Mutating an antibody Fv against a clostridial hydrogenase maturation protease

This site asks a binder to cover exposed tryptophan, leucine and proline side chains while also satisfying the charged and polar groups scattered among them. It lies on a largely helical surface of a hydrogenase maturation protease from Clostridia. All structures and binding outcomes here are computed predictions, not measurements.

Target sequence: MEVLMIYNDLIDDIKSADYVLFGLGKEIYSSDDTEIYDNLKKLFASMEHVNYFIVSTDKAGTIRNCGLNERRIVCPVNENNAEEEEKQWDFYNKWLSSSLAKKLVIVELGEDFSNPNVIRWPFERIVMINQKAKMYRVHSTFYQIPKEIGDRACAFEMNGAQFIKELVKCC

Starting Fv: VH: QVQLVQSGAEVKKPGSSVKVSCKASGYTFTERLIHWVRQAPGQGLEWIGVIYPEQGGTAYNQKFKGRATITADKSTSTAYMELSSLRSEDTAVYYCARGSLLDLPPFYGLDVWGQGTLVTVSS VL: QIQLTQSPSSLSASVGDRVTITCSASSSLLYLYWYQQKPGKAPKAWIYKTSKLESGVPSRFSGSGSGTDYTLTISSLQPEDFATYYCQQDYSPDGTFGGGTKVEIK

Predicted complex (target, then binder):
């Protein structure tokens, strides 16, 4: 019951949001699940009319080669195309600035503390500053929410790749 | 033409509170973040916290949580920082500063600073 | 929490000298910011996003670096460059500054 409600709550929040921000960490790009990128394709295909953006901490930038809308992806630590990622990072920040005072849903999946200045800490600060922001944090181990944002964040003790697999079934 | 003008110097006793004001002009007050930074005599810069004036959302340096309160008044284009339970170590110049054009985490700098307000805490 | 260590804490140099100051972070950053502060004055934004000069900053200033190691360089020191320079990162919850580097002109 509680697990089914959180998937439905997230889907409802995404559908009603002005902006949706995804953070994809190591549990996603280092997953043993051979279907992870197919599941990402299914998820984002269901979001054609959603104003979303994807931030990934993958140094290899593999997500760019899996058939997603690359204009809505930034991999700021991608070693394979740093100049284009810098331009995309500027676009991401303009997109994020436009979300201030708007309904923003943040979905943080499988991110740890190896590059905390890309997803972890910025996403928490966004929730602190934008009072219309709400965050879903999913991680098998590092799912804890700072007390400062507890009223506007939900924690899920779950592997991020598994969460995507289950979320896609609800689309 | 963009200016942040702060209230005047204050002398306070230990245990009391101080409230410093920062009046903005030359831009739309609610469109940019306002930060507070302090500098003890002969020391470096120390970030206190930030406010988004449109909504009143705040974030604080952990060191100051429970003692610092940052607010904003949209009708007067003025931000405030109140520090309670003052100690002699709180003697510093307190600055307000505006976030730059790219001023959401992780990309903000402090592009316009107020003139500073000296707060002296002595018995 | 990310710690920023600036070095040197102070230096003296002659007009025309090349000056380099450093800022080392305890964790990898994407970008770093620099501020100039003259005695008795508020800090001024100087360099943003590691290497981009704020409006009005002379071209003798440059910034560079990546990961944990960043530098500010003045290619030919001028008398008006006497100031303290601070680095800043703003990715940690605490928003941190380096300890500053005081540049004195002989």
């Amino acid at each position: 019951m509680e697990v089914l409600m959180i998937y439905n709550d997230l889907i409802d929040d995404i559908k009603s949001a002005d902006y949706v921000l995804f953070g994809l960490g190591k549990e996603i790009y280092s997953s043993d699940d051979t279907e992870i990128y197919d599941n990402l394709k299914k998820l984002f295909a269901s979001m054609e009319h959603v104003n979303y953006f994807i931030v990934s901490t993958d140094k290899a930038g593999t997500i760019r080669n899996c058939g997603l809308n690359e204009r809505r992806i930034v991999c700021p630590v991608n070693e394979n195309n740093a100049e284009e990622e810098e331009k995309q990072w500027d676009f991401y920040n303009k997109w994020l600035s436009s979300s201030l005072a708007k309904k923003l849903v943040i979905v943080e999946l499988g991110e740890d503390f190896s590059n905390p200045n890309v997803i972890r800490w910025p996403f928490e600060r966004i929730v602190m500053i934008n009072q219309k922001a709400k965050m879903y944090r999913v991680h098998s181990t590092f799912y804890q929410i700072p007390k400062e944002i507890g009223d506007r964040a939900c924690a899920f003790e779950m592997n991020g790749a598994q969460f995507i697999k289950e979320l896609v079934k609800c689309c | 033409q963009v200016q942040l003008v702060q209230s005047g110097a204050e002398v306070k006793k230990p245990g009391s509170s101080v409230k410093v004001s920062c009046k903005a002009s030359g831009y739309t007050f609610t469109e940019r973040l306002i930060h507070w930074v302090r500098q003890a005599p002969g020391q470096g810069l120390e970030w206190i916290g930030v406010i988004y004036p449109e909504q009143g959302g705040t974030a604080y340096n952990q060191k100051f949580k429970g003692r610092a309160t940052i607010t904003a008044d949209k009708s007067t284009s003025t931000a405030y920082m109140e520090l309670s339970s003052l100690r002699s170590e709180d003697t510093a110049v307190y600055y307000c500063a505006r976030g730059s054009l790219l001023d959401l985490p992780p990309f903000y700098g402090l592009d316009v600073w107020g003139q500073g307000t000296l707060v002296t805490v002595s018995s | 929490q990310i710690q920023l260590t600036q070095s040197p804490s102070s230096l003296s140099a002659s007009v025309g000298d090349r000056v380099t100051i450093t800022c080392s972070a305890s964790s990898s950053l994407l970008y770093l910011y620099w501020y100039q502060q003259k005695p008795g004055k508020a800090p001024k934004a100087w360099i943003y996003k590691t290497s981009k000069l704020e409006s009005g900053v002379p071209s003798r200033f440059s910034g560079s670096g990546s990961g944990t190691d960043y530098t500010l360089t003045i290619s030919s020191l001028q008398p008006e460059d006497f100031a303290t320079y601070y680095c800043q990162q703003d990715y940690s919850p605490d928003g941190t500054f380096g300890g500053g580097t005081k540049v004195e002109i002989k």

Binder residues are marked HC (heavy chain) or LC (light chain) and numbered sequentially along each chain; unmarked residues belong to the target. At the start, CDR-H2 covers Leu100, Ala101, Met128 and Ile129, CDR-H3 reaches Leu96, Pro122 and Arg125, and the light chain meets Trp89, Asn117 and Trp121. Each step mutates the incumbent, the best design so far.

Step 1 is HC Ala59Leu + HC Phe107Tyr + LC Tyr91Leu. The CDR-H2 alanine rests on Met128, the CDR-H3 phenylalanine has no steady contact, and the CDR-L3 tyrosine lies against Asn117. If tested, this combination should come out far behind the incumbent. The model cannot place the mutant reliably, so no contact or single mutation can be blamed.

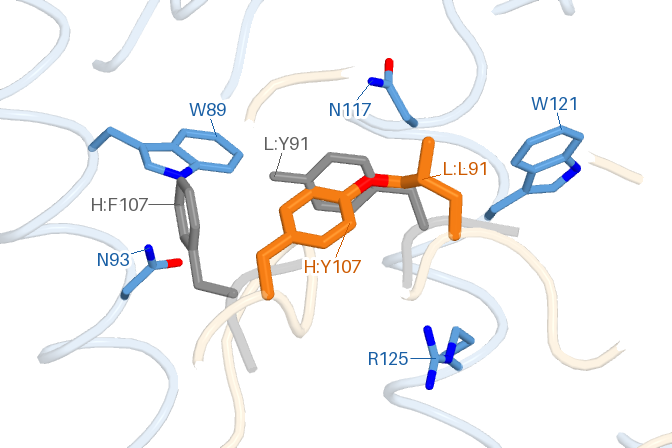
LC Tyr91Leu and HC Phe107Tyr with Trp89, Asn117 and Arg125, showing old side chains in gray, new ones in orange and target residues in blue. In every panel, a dashed line is a polar contact in that particular model; the text counts only contacts that most of the models share.

Step 2, LC Tyr91Asp, replaces the ring against Asn117 with a short acid. It is expected to leave binding about as is, and is not kept. The aspartate hydrogen-bonds to Asn117, but LC Leu30 loses Val118 and LC Ser92 loses its backbone bond to Arg125. Gain and losses may cancel.

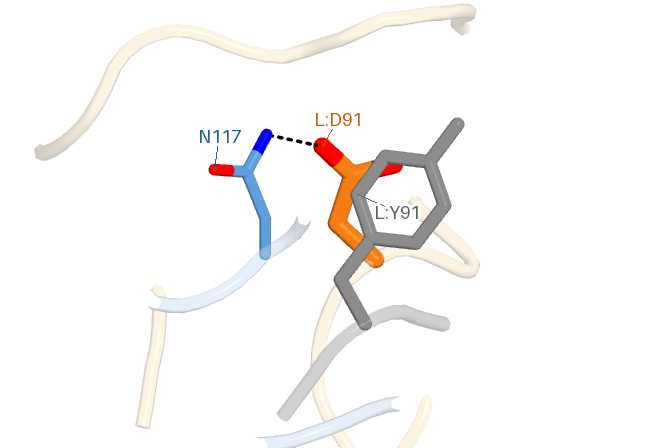
LC Tyr91Asp beside Asn117.

Step 3, HC Leu101Ile, changes a CDR-H3 residue with no steady contact. With it in place, the target is predicted to be engaged about as well as by the incumbent, which stays. The isoleucine meets Ser97, HC Leu104 reaches Ile126 and LC Lys52 pairs with Glu86, gains perhaps offset by losing the LC Ser92 bond to Arg125.

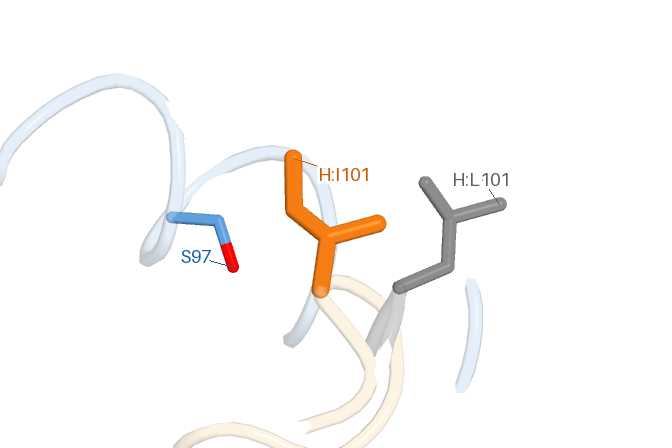
HC Leu101Ile beside Ser97.

Step 4, HC Leu33Phe, enlarges a CDR-H1 residue that only grazes Ile129. On this prediction, it would make binding little different, so the leucine stays. The ring lies against Leu100 and Ile129, HC Leu102 reaches Lys94, and LC Lys52 pairs with Glu86. The contacts do not explain why the extra coverage brings no clear benefit.

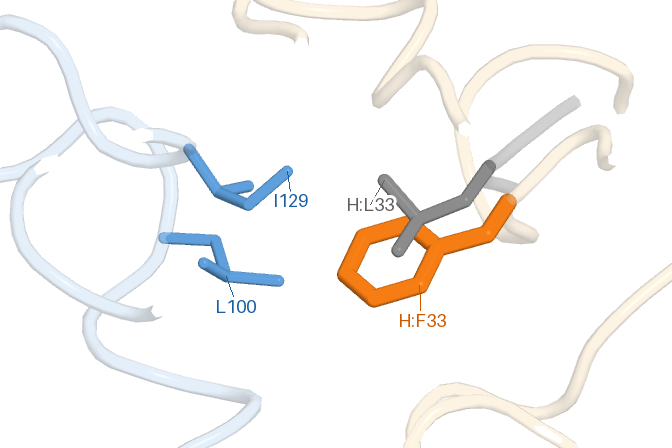
HC Leu33Phe with Leu100 and Ile129.

Step 5 is HC Leu102Lys + HC Leu104Ile + LC Ser92Gly. In CDR-H3, HC Leu102 has no steady partner and HC Leu104 covers Leu96, Ser97 and Leu100; in CDR-L3, the serine makes a backbone hydrogen bond to Arg125. Predicted affinity increases, and this design becomes the incumbent. The lysine adds a backbone bond to Ser97, the isoleucine sits against Leu100 and Ile126, and the glycine preserves the Arg125 bond. The loops may settle more comfortably, though no mutation can be credited alone.

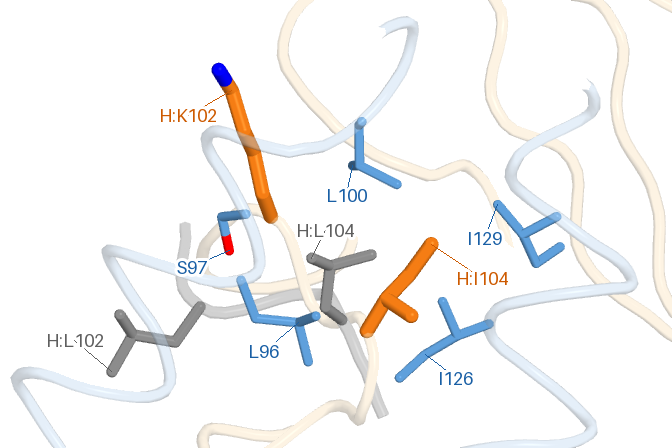
HC Leu104Ile and HC Leu102Lys with Leu96, Ser97, Leu100 and Ile126.

Step 6, LC Pro93Lys, replaces a CDR-L3 proline that touches Trp121 and has a backbone bond to Arg125. If tested, it should come out ahead of the incumbent, and it is carried forward. The lysine keeps Trp121 but lacks the Arg125 bond in this model. HC Ile104 gains Trp89 and Tyr92, while HC Lys102 releases Ser97 and HC Phe107 leaves Trp89. Removing the rigid proline may let the neighboring loops repack.

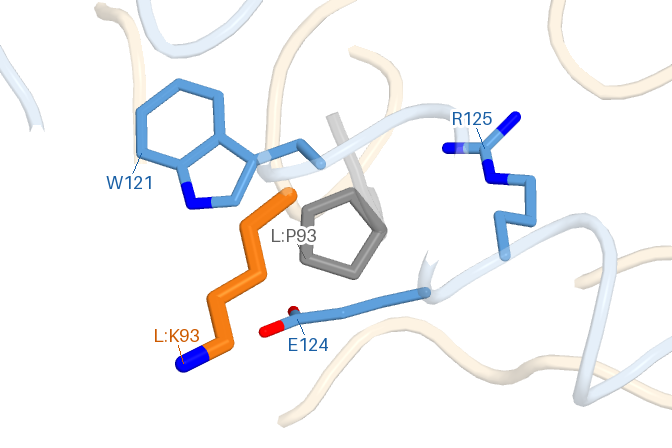
LC Pro93Lys with Trp121, Glu124 and Arg125.

Step 7, LC Ser28Asn, alters a CDR-L1 residue with a backbone bond to Asn117. It is expected to weaken binding and is dropped. That bond survives, but HC Ile104 loses Trp89 and Tyr92. The larger amide adds no contact and may nudge the Fv away from its packing elsewhere.

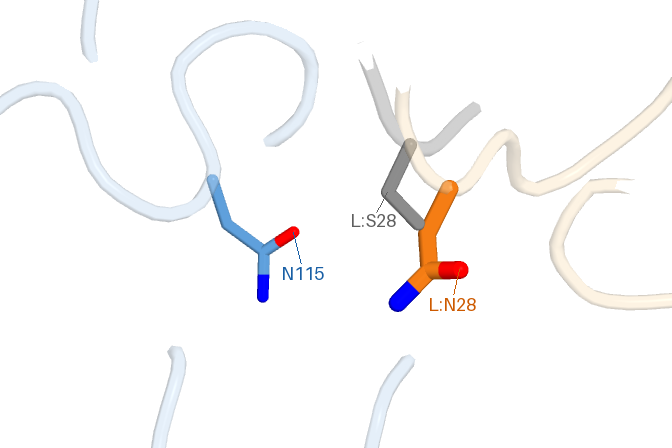
LC Ser28Asn beside Asn115.

Step 8 is HC Tyr52Ile + HC Pro106Gln + LC Leu30Val. The CDR-H2 tyrosine covers Leu100, Ala101 and Ile129, the CDR-H3 proline meets Pro122 and Arg125, and the CDR-L1 leucine touches Pro76 and Trp89. With these in place, modeled engagement is far worse than the incumbent's, and none is kept. The valine holds both partners, but the isoleucine misses Ala101 and the glutamine moves to Trp89. A hydrogen bond to Gln131 and packing against Met128 and Glu148 also go, suggesting that the mutations together unseat the heavy chain.

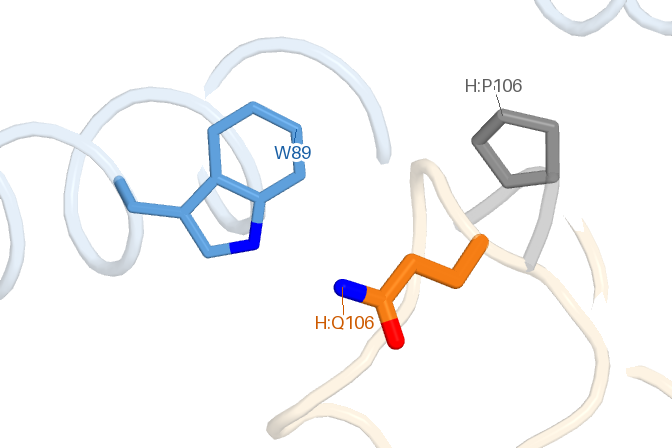
HC Pro106Gln near Trp89, with the old binder laid onto the new pose.

Step 9 is HC Ile104Leu + LC Tyr91Asp + LC Lys93Gly. The isoleucine contacts Trp89, Tyr92, Asn93 and Leu96, the tyrosine Asn117, and the lysine Trp121. On this prediction, the set would make binding far weaker, so the incumbent stands. The leucine merely brushes Asn93, neither new LC residue holds a contact, and CDR-H3 loses packing against Leu100, Pro122 and Arg125. Consecutive glycines may leave CDR-L3 too loose to support its neighbor, but the three effects cannot be separated.

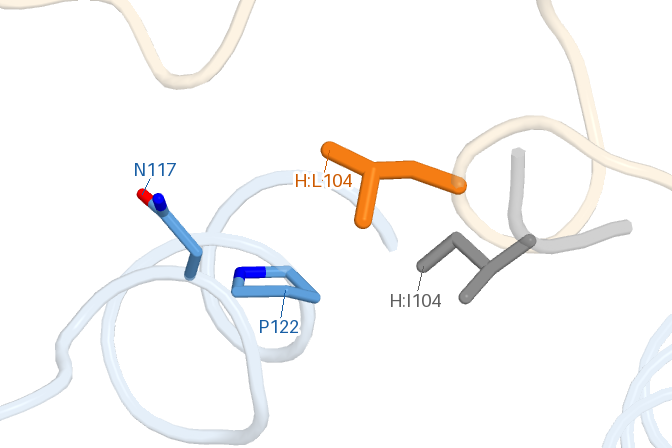
HC Ile104Leu with Asn117 and Pro122, the old binder overlaid on the new pose.

Step 10, HC Thr58Phe, changes a CDR-H2 residue in faint contact with Met128. Computed affinity decreases relative to the incumbent, and the threonine stays. The ring only skims Met128 and Ile129, so it probably adds exposed hydrophobic bulk with little burial in return.

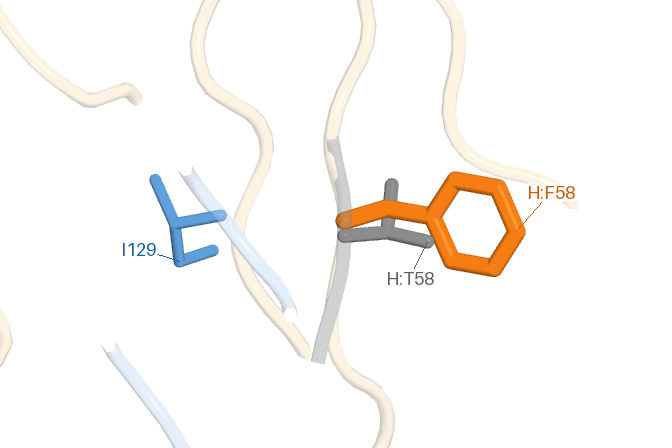
HC Thr58Phe beside Ile129.

Step 11 is HC Gly57Ala + LC Asp90Thr + LC Tyr91Thr. The CDR-H2 glycine grazes Met128, Ile129 and Gln131, the CDR-L3 aspartate forms a salt bridge with Arg125, and the tyrosine touches Asn117. If tested, this set should finish behind the incumbent, and it is discarded. The alanine settles against Ile129 and Gln131, HC Gln55 gains Asn130, and LC Thr91 keeps Asn117. However, neutral LC Thr90 cannot form the salt bridge, and packing against Met128, Glu148 and Asn93 is lost. The missing charge pair is a plausible cost, though it is not tested alone.

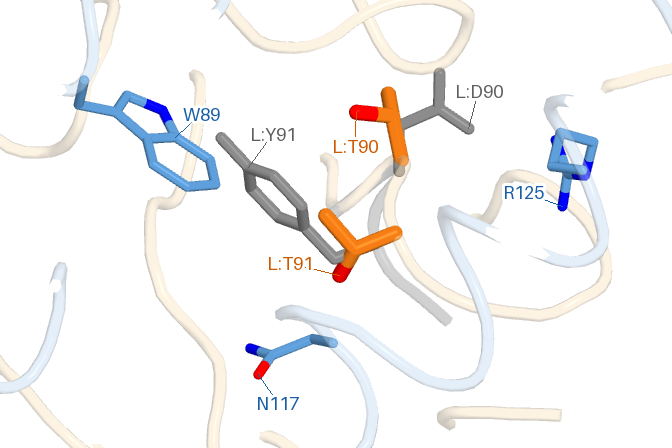
LC Tyr91Thr and LC Asp90Thr with Trp89, Asn117 and Arg125.

Step 12, HC Asp103Tyr, replaces a CDR-H3 residue that hydrogen-bonds to Trp89 and makes a backbone bond to Asn93. It is expected to weaken binding and is not kept. The tyrosine leans on Asn93 without either bond, HC Ile104 loses Trp89 and Tyr92, and HC Pro105 loses Ser97. A bulky ring seems to disturb a loop that the small polar residue helps position.

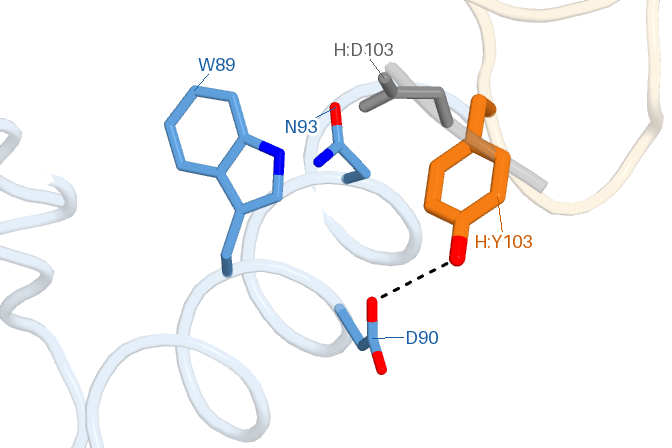
HC Asp103Tyr with the target's Trp89, Asp90 and Asn93.

Step 13 applies LC Tyr91Asp alone to the incumbent, where the tyrosine still lies against Asn117. With it in place, the target is predicted to be engaged better, and the mutant becomes the incumbent. The aspartate now touches Trp121, and LC Lys52 gains a salt bridge with the target's Asp90. The same mutation makes little difference in step 2, so its context matters. Possibly the loop now carrying LC Gly92 and LC Lys93 better accommodates a short, negative side chain.

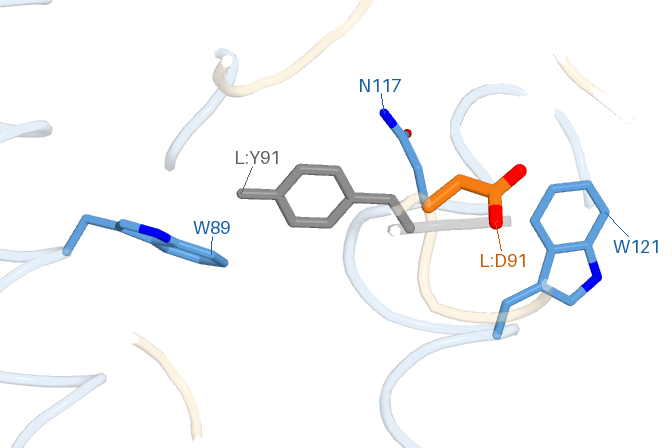
LC Tyr91Asp with Trp89, Asn117 and Trp121.

Step 14, LC Asp91Met, exchanges that acid against Trp121 for a longer, nonpolar side chain. On this prediction, it would make binding far weaker, so the aspartate stays. The methionine turns to Asn117, LC Ile2 picks up Trp121, and the bridge from LC Lys52 to the target's Asp90 disappears. This suggests that small size or charge matters here, although the contacts hardly account for so large a drop.

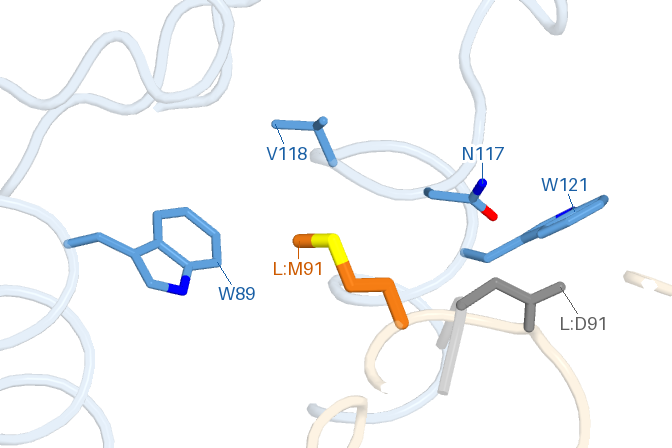
LC Asp91Met with Trp89, Asn117, Val118 and Trp121.

Step 15 revisits HC Leu101Ile, with the leucine now brushing Ser97. Predicted affinity is roughly maintained, and the incumbent stays. The isoleucine has no steady contact, and LC Lys52 again loses the target's Asp90. Since that loss costs little here, the bridge alone is unlikely to explain the previous two outcomes.

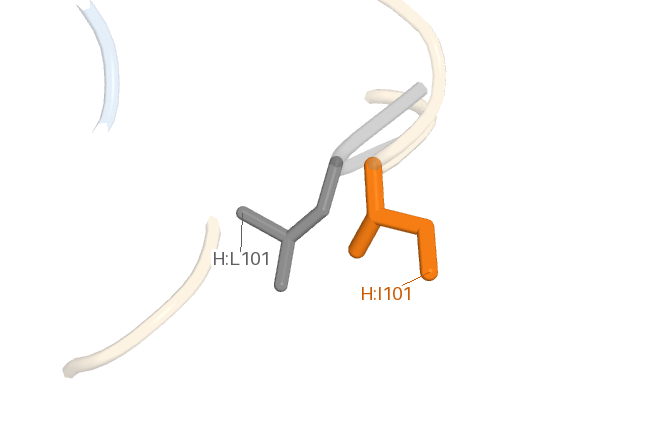
HC Leu101Ile, with no target residue close enough to be drawn.

The best design is the one from step 13, predicted to bind far better than the start. It carries HC Leu102Lys + HC Leu104Ile + LC Tyr91Asp + LC Ser92Gly + LC Pro93Lys.

Final Fv: VH: QVQLVQSGAEVKKPGSSVKVSCKASGYTFTERLIHWVRQAPGQGLEWIGVIYPEQGGTAYNQKFKGRATITADKSTSTAYMELSSLRSEDTAVYYCARGSLKDIPPFYGLDVWGQGTLVTVSS VL: QIQLTQSPSSLSASVGDRVTITCSASSSLLYLYWYQQKPGKAPKAWIYKTSKLESGVPSRFSGSGSGTDYTLTISSLQPEDFATYYCQQDDGKDGTFGGGTKVEIK

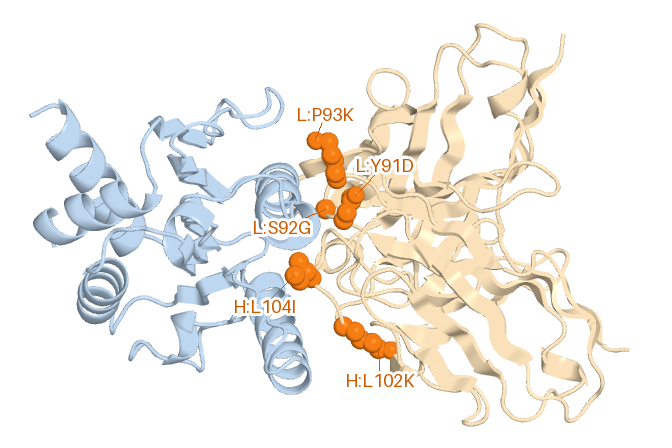
The final complex, with the target in pale blue, the binder in pale orange and side chains that differ from the start as orange spheres.

The predictions favor a binder that surrounds Arg125 and covers the hydrophobic patches beside it. That arginine receives a salt bridge from LC Asp90, backbone bonds from HC Pro106, LC Gly92 and LC Lys93, and packing from HC Trp47 and HC Ala59. Aromatic and aliphatic side chains supply the cover: HC Tyr52 on Leu100, Ala101 and Ile129, HC Ile104 on Leu96, HC Phe107 on Pro122, and LC Leu30 and LC Tyr31 on Trp89. Against Trp121, the favored CDR-L3 has a short acid at LC 91 and lysine at LC 93, with glycine between them. Small polar residues are preferred at LC 28 and HC 103, while HC Lys65, LC Lys49 and LC Lys52 meet the target's acids.

The predictions disfavor aromatic bulk at HC 58 or HC 103, asparagine at LC 28 and methionine at LC 91. Combinations that remove HC Tyr52 and HC Pro106, or the acid at LC 90, also fare poorly. Added contacts alone, as at HC 33, bring no clear predicted gain, and a mutation that looks neutral can be worth revisiting once its loop has changed.